Side-chain edits in a minibinder against Alba

The starting design was a 64-residue minibinder that laid two helices across a helix and neighboring strands of Alba, a DNA/RNA-binding protein from Sulfolobales. Every structure and binding outcome here is a computational prediction, and none came from an assay.

Target sequence: MDKKPNEVLVSMKNVEDYALEVITLLNQGAQEVDIKGVGRDIGKAVDVFNMIKDKLGNGVELGSVSIGSESRDKKRLSFILLRVKKVY

Starting binder: MPPREDLEGLRFAKRVVLRMLRNLPGSPEKIERIRKNFLRQVRKLMMEFGEEHGIELEEDDFKD

In silico complex, binder last:
């Protein structure tokens, strides 16, 4: 079982579940976590970040936003990575 | 199947992220750096997509 430290892939769970996963990782010592959304989940990934920011306020910040493209099964899908960082 | 879906997805991602950044509290210098870097990546993907699929891009696709 491969573990992807500091990355949460947004899929079928609720936005609240992903937000809790990210917050839990930060509380366990991660200094940053990447939220990944692919294709139709890109908007949901942004929603996850917004919920984290609403919950933690000045305790977190947006470190970066990256966008890319990957091919799967002859389809090209855009993806986004939102990096969430702890603030002191 | 049509590459229009991939292009619309990229346009949607651009719109959603720019809206998020506009509403984000924090250091204006840091937010502007994140915005500039993101837009540079979007333009690169838009051009690659247009060349790959032979689709004419709109002027708004190149805006910062």
């Amino acid at each position: 079982m491969d573990k992807k430290p500091n990355e949460v892939l947004v899929s079928m769970k609720n936005v609240e579940d992903y937000a809790l996963e990210v917050i839990t990782l930060l509380n366990q010592g991660a200094q940053e976590v990447d939220i990944k959304g692919v294709g139709r989940d890109i908007g949901k990934a942004v929603d996850v970040f917004n919920m984290i920011k609403d919950k933690l306020g000045n305790g977190v910040e947006l470190g970066s936003v990256s966008i890319g493209s990957e091919s799967r099964d002859k389809k090209r899908l855009s993806f986004i990575l939102l990096r969430v960082k702890k603030v002191y | 199947m049509p590459p229009r879906e991939d292009l619309e997805g990229l346009r949607f991602a651009k719109r959603v992220v720019l809206r998020m950044l506009r509403n984000l509290p924090g250091s204006p210098e840091k937010i502007e750096r994140i915005r500039k870097n993101f837009l540079r990546q979007v333009r690169k993907l838009m051009m690659e997509f247009g060349e790959e699929h032979g689709i004419e891009l709109e002027e708004d696709d190149f805006k910062d």

On the binder's first helix, V16 and M20 met the target's helix, while L10 and V17 reached its strands. The second helix ran I34, F38, V42 and L45 along target residues L62 to G68. Binder K30 and E52 formed salt bridges with target E61 and R76, respectively. Each candidate was made from, and compared with, the best design so far, which I call the reference. Edits always refer to the binder.

I'd call the first candidate, F12N, neutral for predicted binding. The phenylalanine on the first helix had rested against target G43, and asparagine only grazed that residue. Giving up the ring cost nothing evident, which suggests this contact contributed little. The starting design remained the reference.

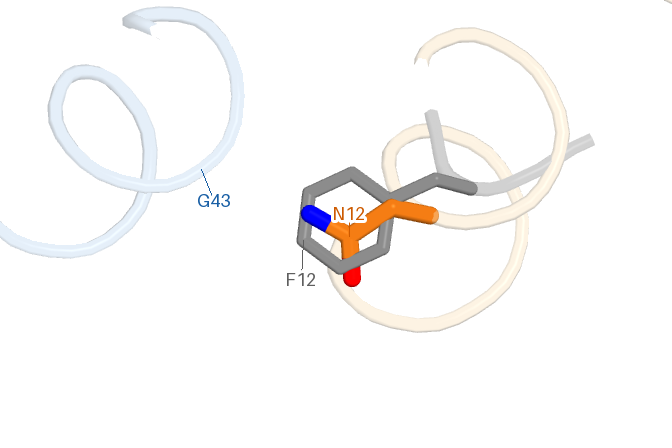
F12N beside target G43, with the old side chain in gray, the new one in orange and target residues in blue. Dashes in these pictures mark polar contacts in a single prediction; a bond that most other predictions lack is treated as absent in the text.

For M20E/L21F, the computed verdict was strongly destabilizing for binding. On the first helix, M20 had nestled against target V46, F49 and L82, whereas L21 only brushed target L62. The candidate could not be placed reliably on the target, so its new contacts are unknown. Burying a charged glutamate among hydrophobic side chains is costly and is my main suspect, but the bulkier residue at 21 may also have mattered. Both edits were dropped.

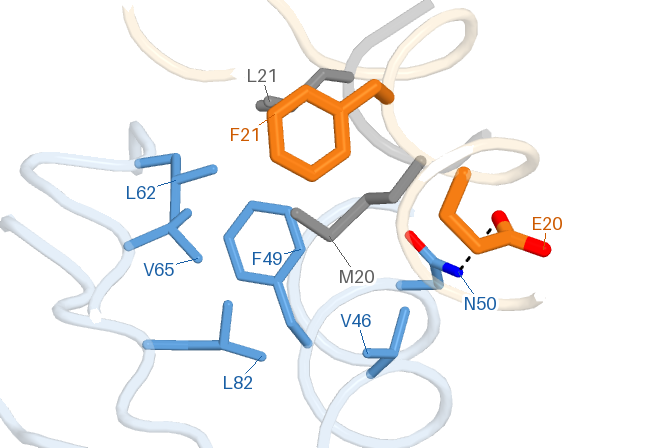
M20E/L21F with target V46, F49, N50, L62, V65 and L82.

The L45Q candidate, set against the reference, was predicted to be an equivalent binder. Leucine on the second helix had touched target I67 and G68, and glutamine kept only G68. This spot apparently tolerated a polar side chain of similar size, but the edit was not kept.

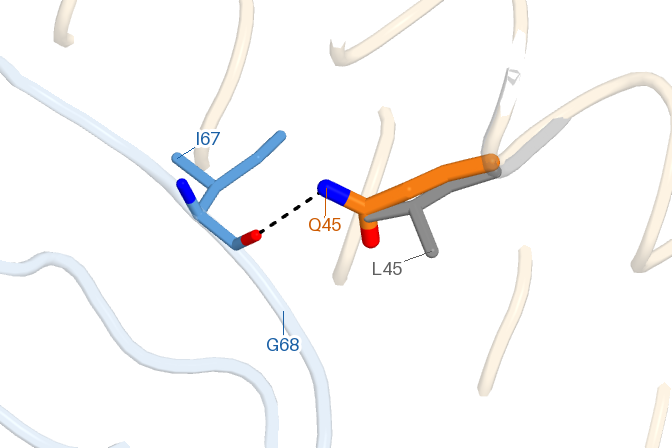
L45Q near target I67 and G68, with the old binder laid onto the new pose.

I'd call D6Y a winner for predicted binding. Aspartate, early in the first helix, had made only glancing contact with target R76 and S78. Tyrosine lay against target S69, R76, L77 and S78. An acid near an arginine looks attractive on paper, but a broad ring can cover both strand surface and the arginine's long side chain, which probably explains the gain. This candidate became the reference.

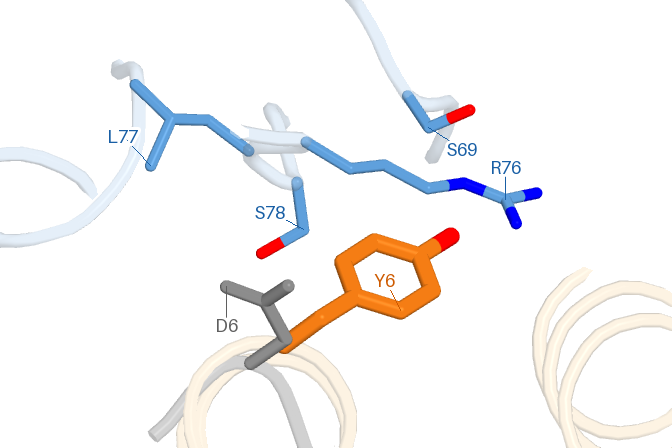
D6Y with target S69, R76, L77 and S78.

The computed verdict on M20I was destabilizing for binding. Isoleucine touched target V46 and F49, just as methionine did in the reference, but nearby binder L24 lost its contact with target K53. My inference is that hydrophobicity alone was insufficient here, and that the long, flexible methionine fitted better than a shorter, branched side chain. M20 stayed.

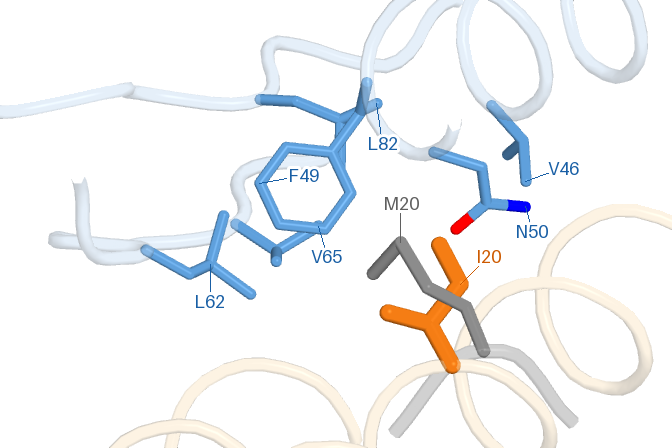
M20I with target V46, F49, N50, L62, V65 and L82.

Set against the reference, Y6D/I34N was predicted to be a far weaker binder. Aspartate at 6 retained only target R76. On the second helix, I34 had spanned target L62, G63, S64 and V65, while asparagine found no lasting partner. Elsewhere, binder F12 and L24 lost contacts, and V17 and M20 gained some. The drop was larger than simply undoing D6Y would suggest, so a polar residue at 34 probably added to the damage, although I34N was never tried alone. Neither edit was kept.

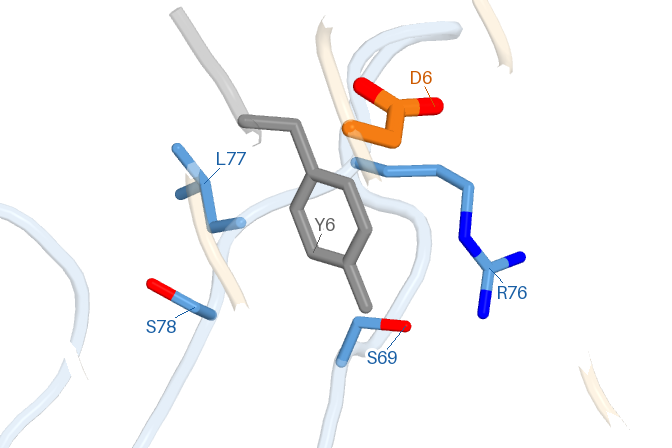
The Y6D edit with target S69, R76, L77 and S78.

I'd call Y6D/V42Y a loser for predicted binding. This time aspartate at 6 had no consistent hold on the target. Tyrosine at 42, on the second helix, met target I67 as valine had, and binder M20 picked up target L82. Removing the ring at 6 could account for the decline, so all I'd say of V42Y is that it did not make up the loss. The reference was unchanged.

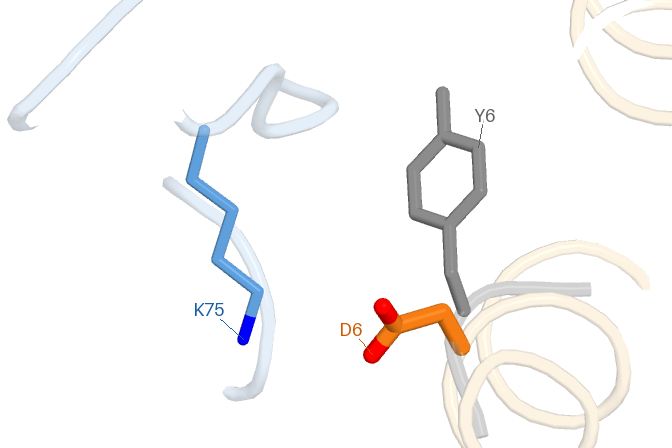
The Y6D edit with target K75, with the old binder laid onto the new pose.

For E59P, the computed verdict was neutral for binding. This position lay in the binder's C-terminal loop, where neither glutamate nor proline engaged the target consistently. Removing a charge and restricting the backbone there seemed to matter little, and the edit was set aside.

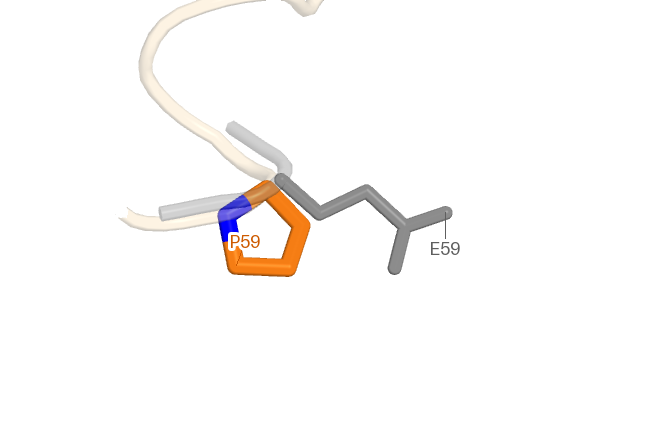
E59P, with no target residue close enough to be drawn.

The I34M candidate was predicted to bind about as well as the reference. Methionine kept target L62 and S64 but gave up G63 and V65. Around it, binder V17, M20 and F38 gained contacts, while L24 lost target K53 and Q41 lost a hydrogen bond to the backbone of target V65. These shifts may have roughly cancelled. I34 stayed.

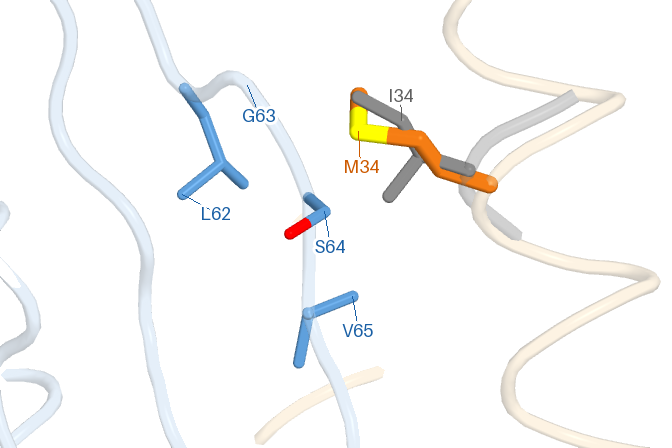
I34M with target L62, G63, S64 and V65.

I'd call I34V neutral for predicted binding. The smaller valine still reached target S64 and V65, though no longer L62 or G63. Taken with the methionine and asparagine candidates, this suggests that position 34 needed a nonpolar side chain against the strand more than any exact shape. The reference again kept isoleucine.

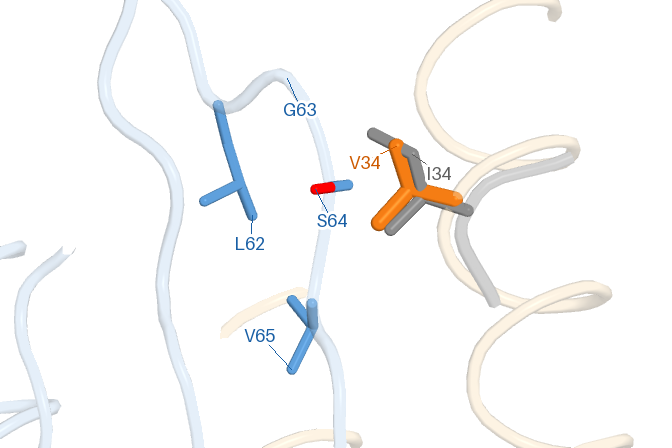
I34V with target L62, G63, S64 and V65.

On F12W, the computed verdict was neutral for binding. Tryptophan added target I42 to the existing G43 contact. Binder M20 also gained target L82, and binder F49 settled against target R76. The extra contacts brought no evident benefit, so the edit was not carried forward.

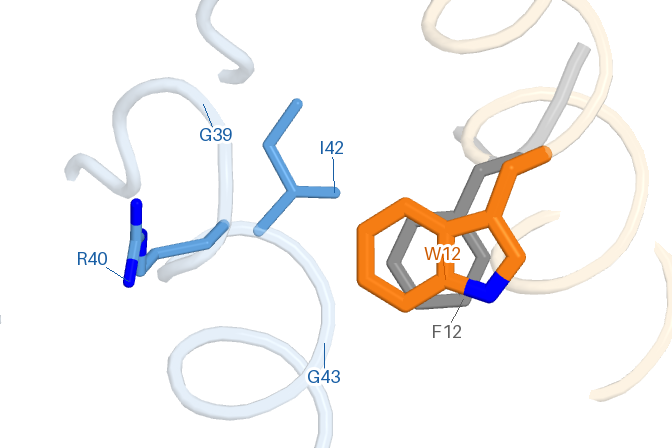
F12W with target G39, R40, I42 and G43.

The F12Y candidate, compared with the reference, was modelled as an equivalent binder. Where phenylalanine had touched only target G43, tyrosine also reached I42 and hydrogen-bonded to the G43 backbone. Such a bond may gain little if it merely replaces one to water. With asparagine, tryptophan and tyrosine all tolerated, position 12 looked permissive, and F12 stayed.

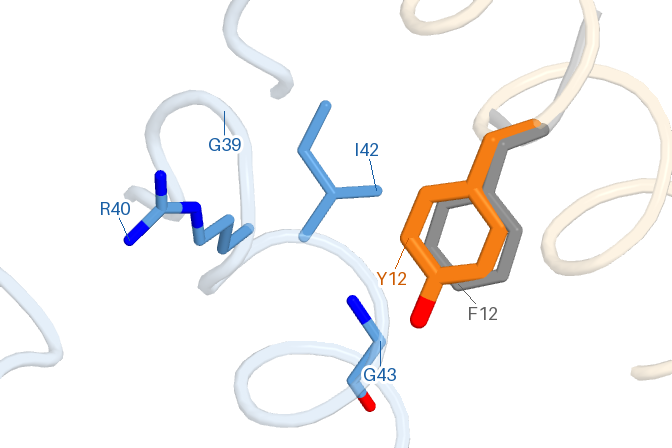
F12Y with target G39, R40, I42 and G43.

I'd call Y6V/F12L a loser for predicted binding. Valine only skimmed target R76 and S78 in the patch tyrosine had covered, and leucine at 12 lost touch with target G43. New contacts from binder M20 and F49 did not compensate. Given the tolerance at 12, I suspect the missing ring at 6, though this pair could not separate the effects. Both edits were discarded.

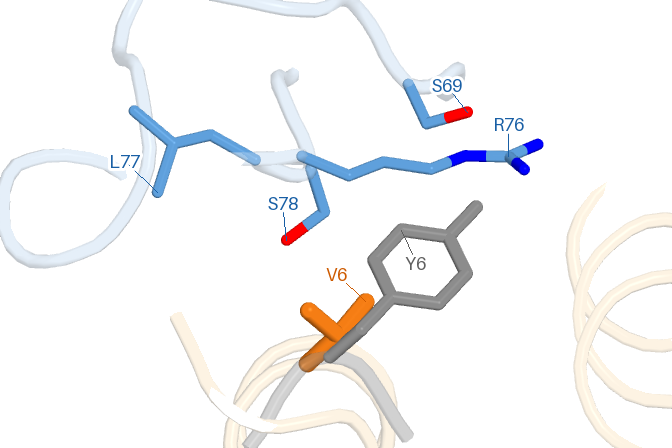
The Y6V edit with target S69, R76, L77 and S78.

For Y6F/F49T, the computed verdict was stabilizing for binding. Phenylalanine at 6 covered the same target residues as tyrosine, so those contacts did not require the hydroxyl. On the second helix, binder F49 had hardly reached target R76, whereas threonine hydrogen-bonded to it, and the salt bridge from binder E52 to that arginine disappeared. A ring and a small polar partner may suit arginine's mixed character, but neither edit can take the credit alone. Both went into the new reference.

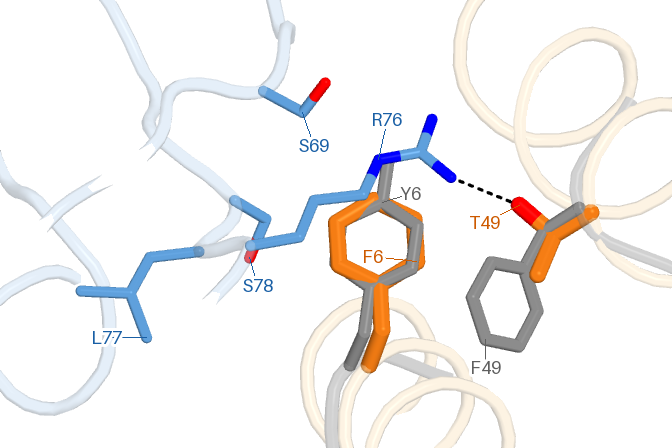
Y6F/F49T with target S69, R76, L77 and S78.

The F6V candidate, set against that reference, was predicted to be a weaker binder. Valine held on to target R76 but lost S69, L77 and S78, and the hydrogen bond from binder T49 to target R76 went too. This single edit supported the idea that position 6 needed the reach of a ring, which a small hydrophobic residue could not supply. F6 was retained.

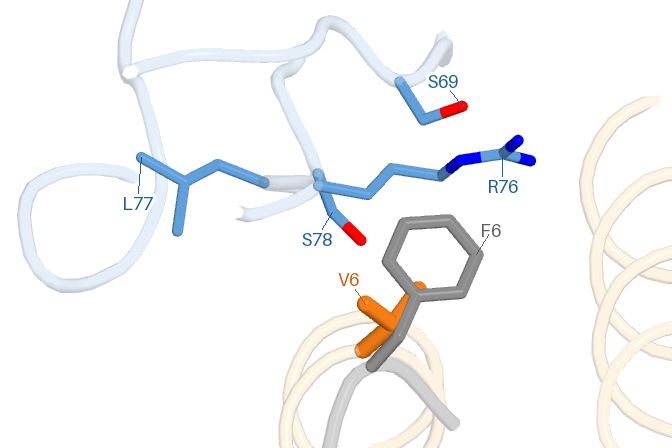
F6V with target S69, R76, L77 and S78.

I'd call M1S a winner for predicted binding. Neither methionine nor serine at the binder's N-terminus made persistent contact with the target. Binder M20 gained target L82, but that had also happened in neutral and losing candidates, so the contacts do not explain the result. The edit was kept.

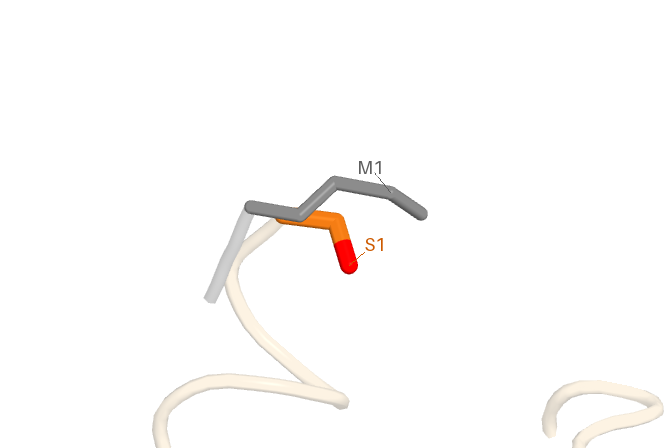
M1S, with no target residue close enough to be drawn.

The best design overall carried M1S/D6F/F49T relative to the start. It was predicted to bind far better than the starting design, and its interface was modelled with confidence.

Final binder: SPPREFLEGLRFAKRVVLRMLRNLPGSPEKIERIRKNFLRQVRKLMMETGEEHGIELEEDDFKD

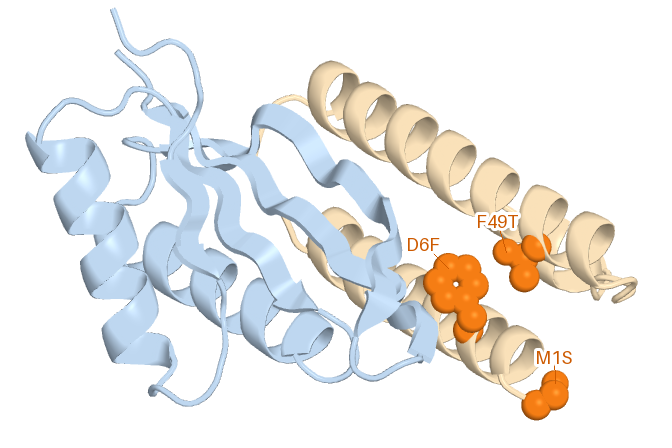
The whole final complex, with the target in pale blue, the binder in pale orange and the side chains that differ from the start as orange spheres.

For a binder to this face of Alba, the predictions favored an aromatic ring, phenylalanine or tyrosine, at position 6 against target S69 and R76 to S78. They favored methionine at 20 against target V46, F49 and L82, and a nonpolar residue at 34, where isoleucine, methionine and valine performed alike. Threonine at 49, hydrogen-bonded to target R76, was favored in combination with binder F6. Much of the remaining interface came from hydrophobic binder residues L10, V17, F38 and V42 around target V65 and I67, with binder Q41 bonding to the strand's backbone, though none of these was varied alone.

The predictions argued against aspartate or valine at binder position 6 and isoleucine at 20. On the less direct evidence of paired edits, they also disfavored glutamate at 20 and asparagine at 34. The single edits at 12, 45 and 59 made little difference, so I'd treat those positions as tolerant and secure 6, 20 and 34 first.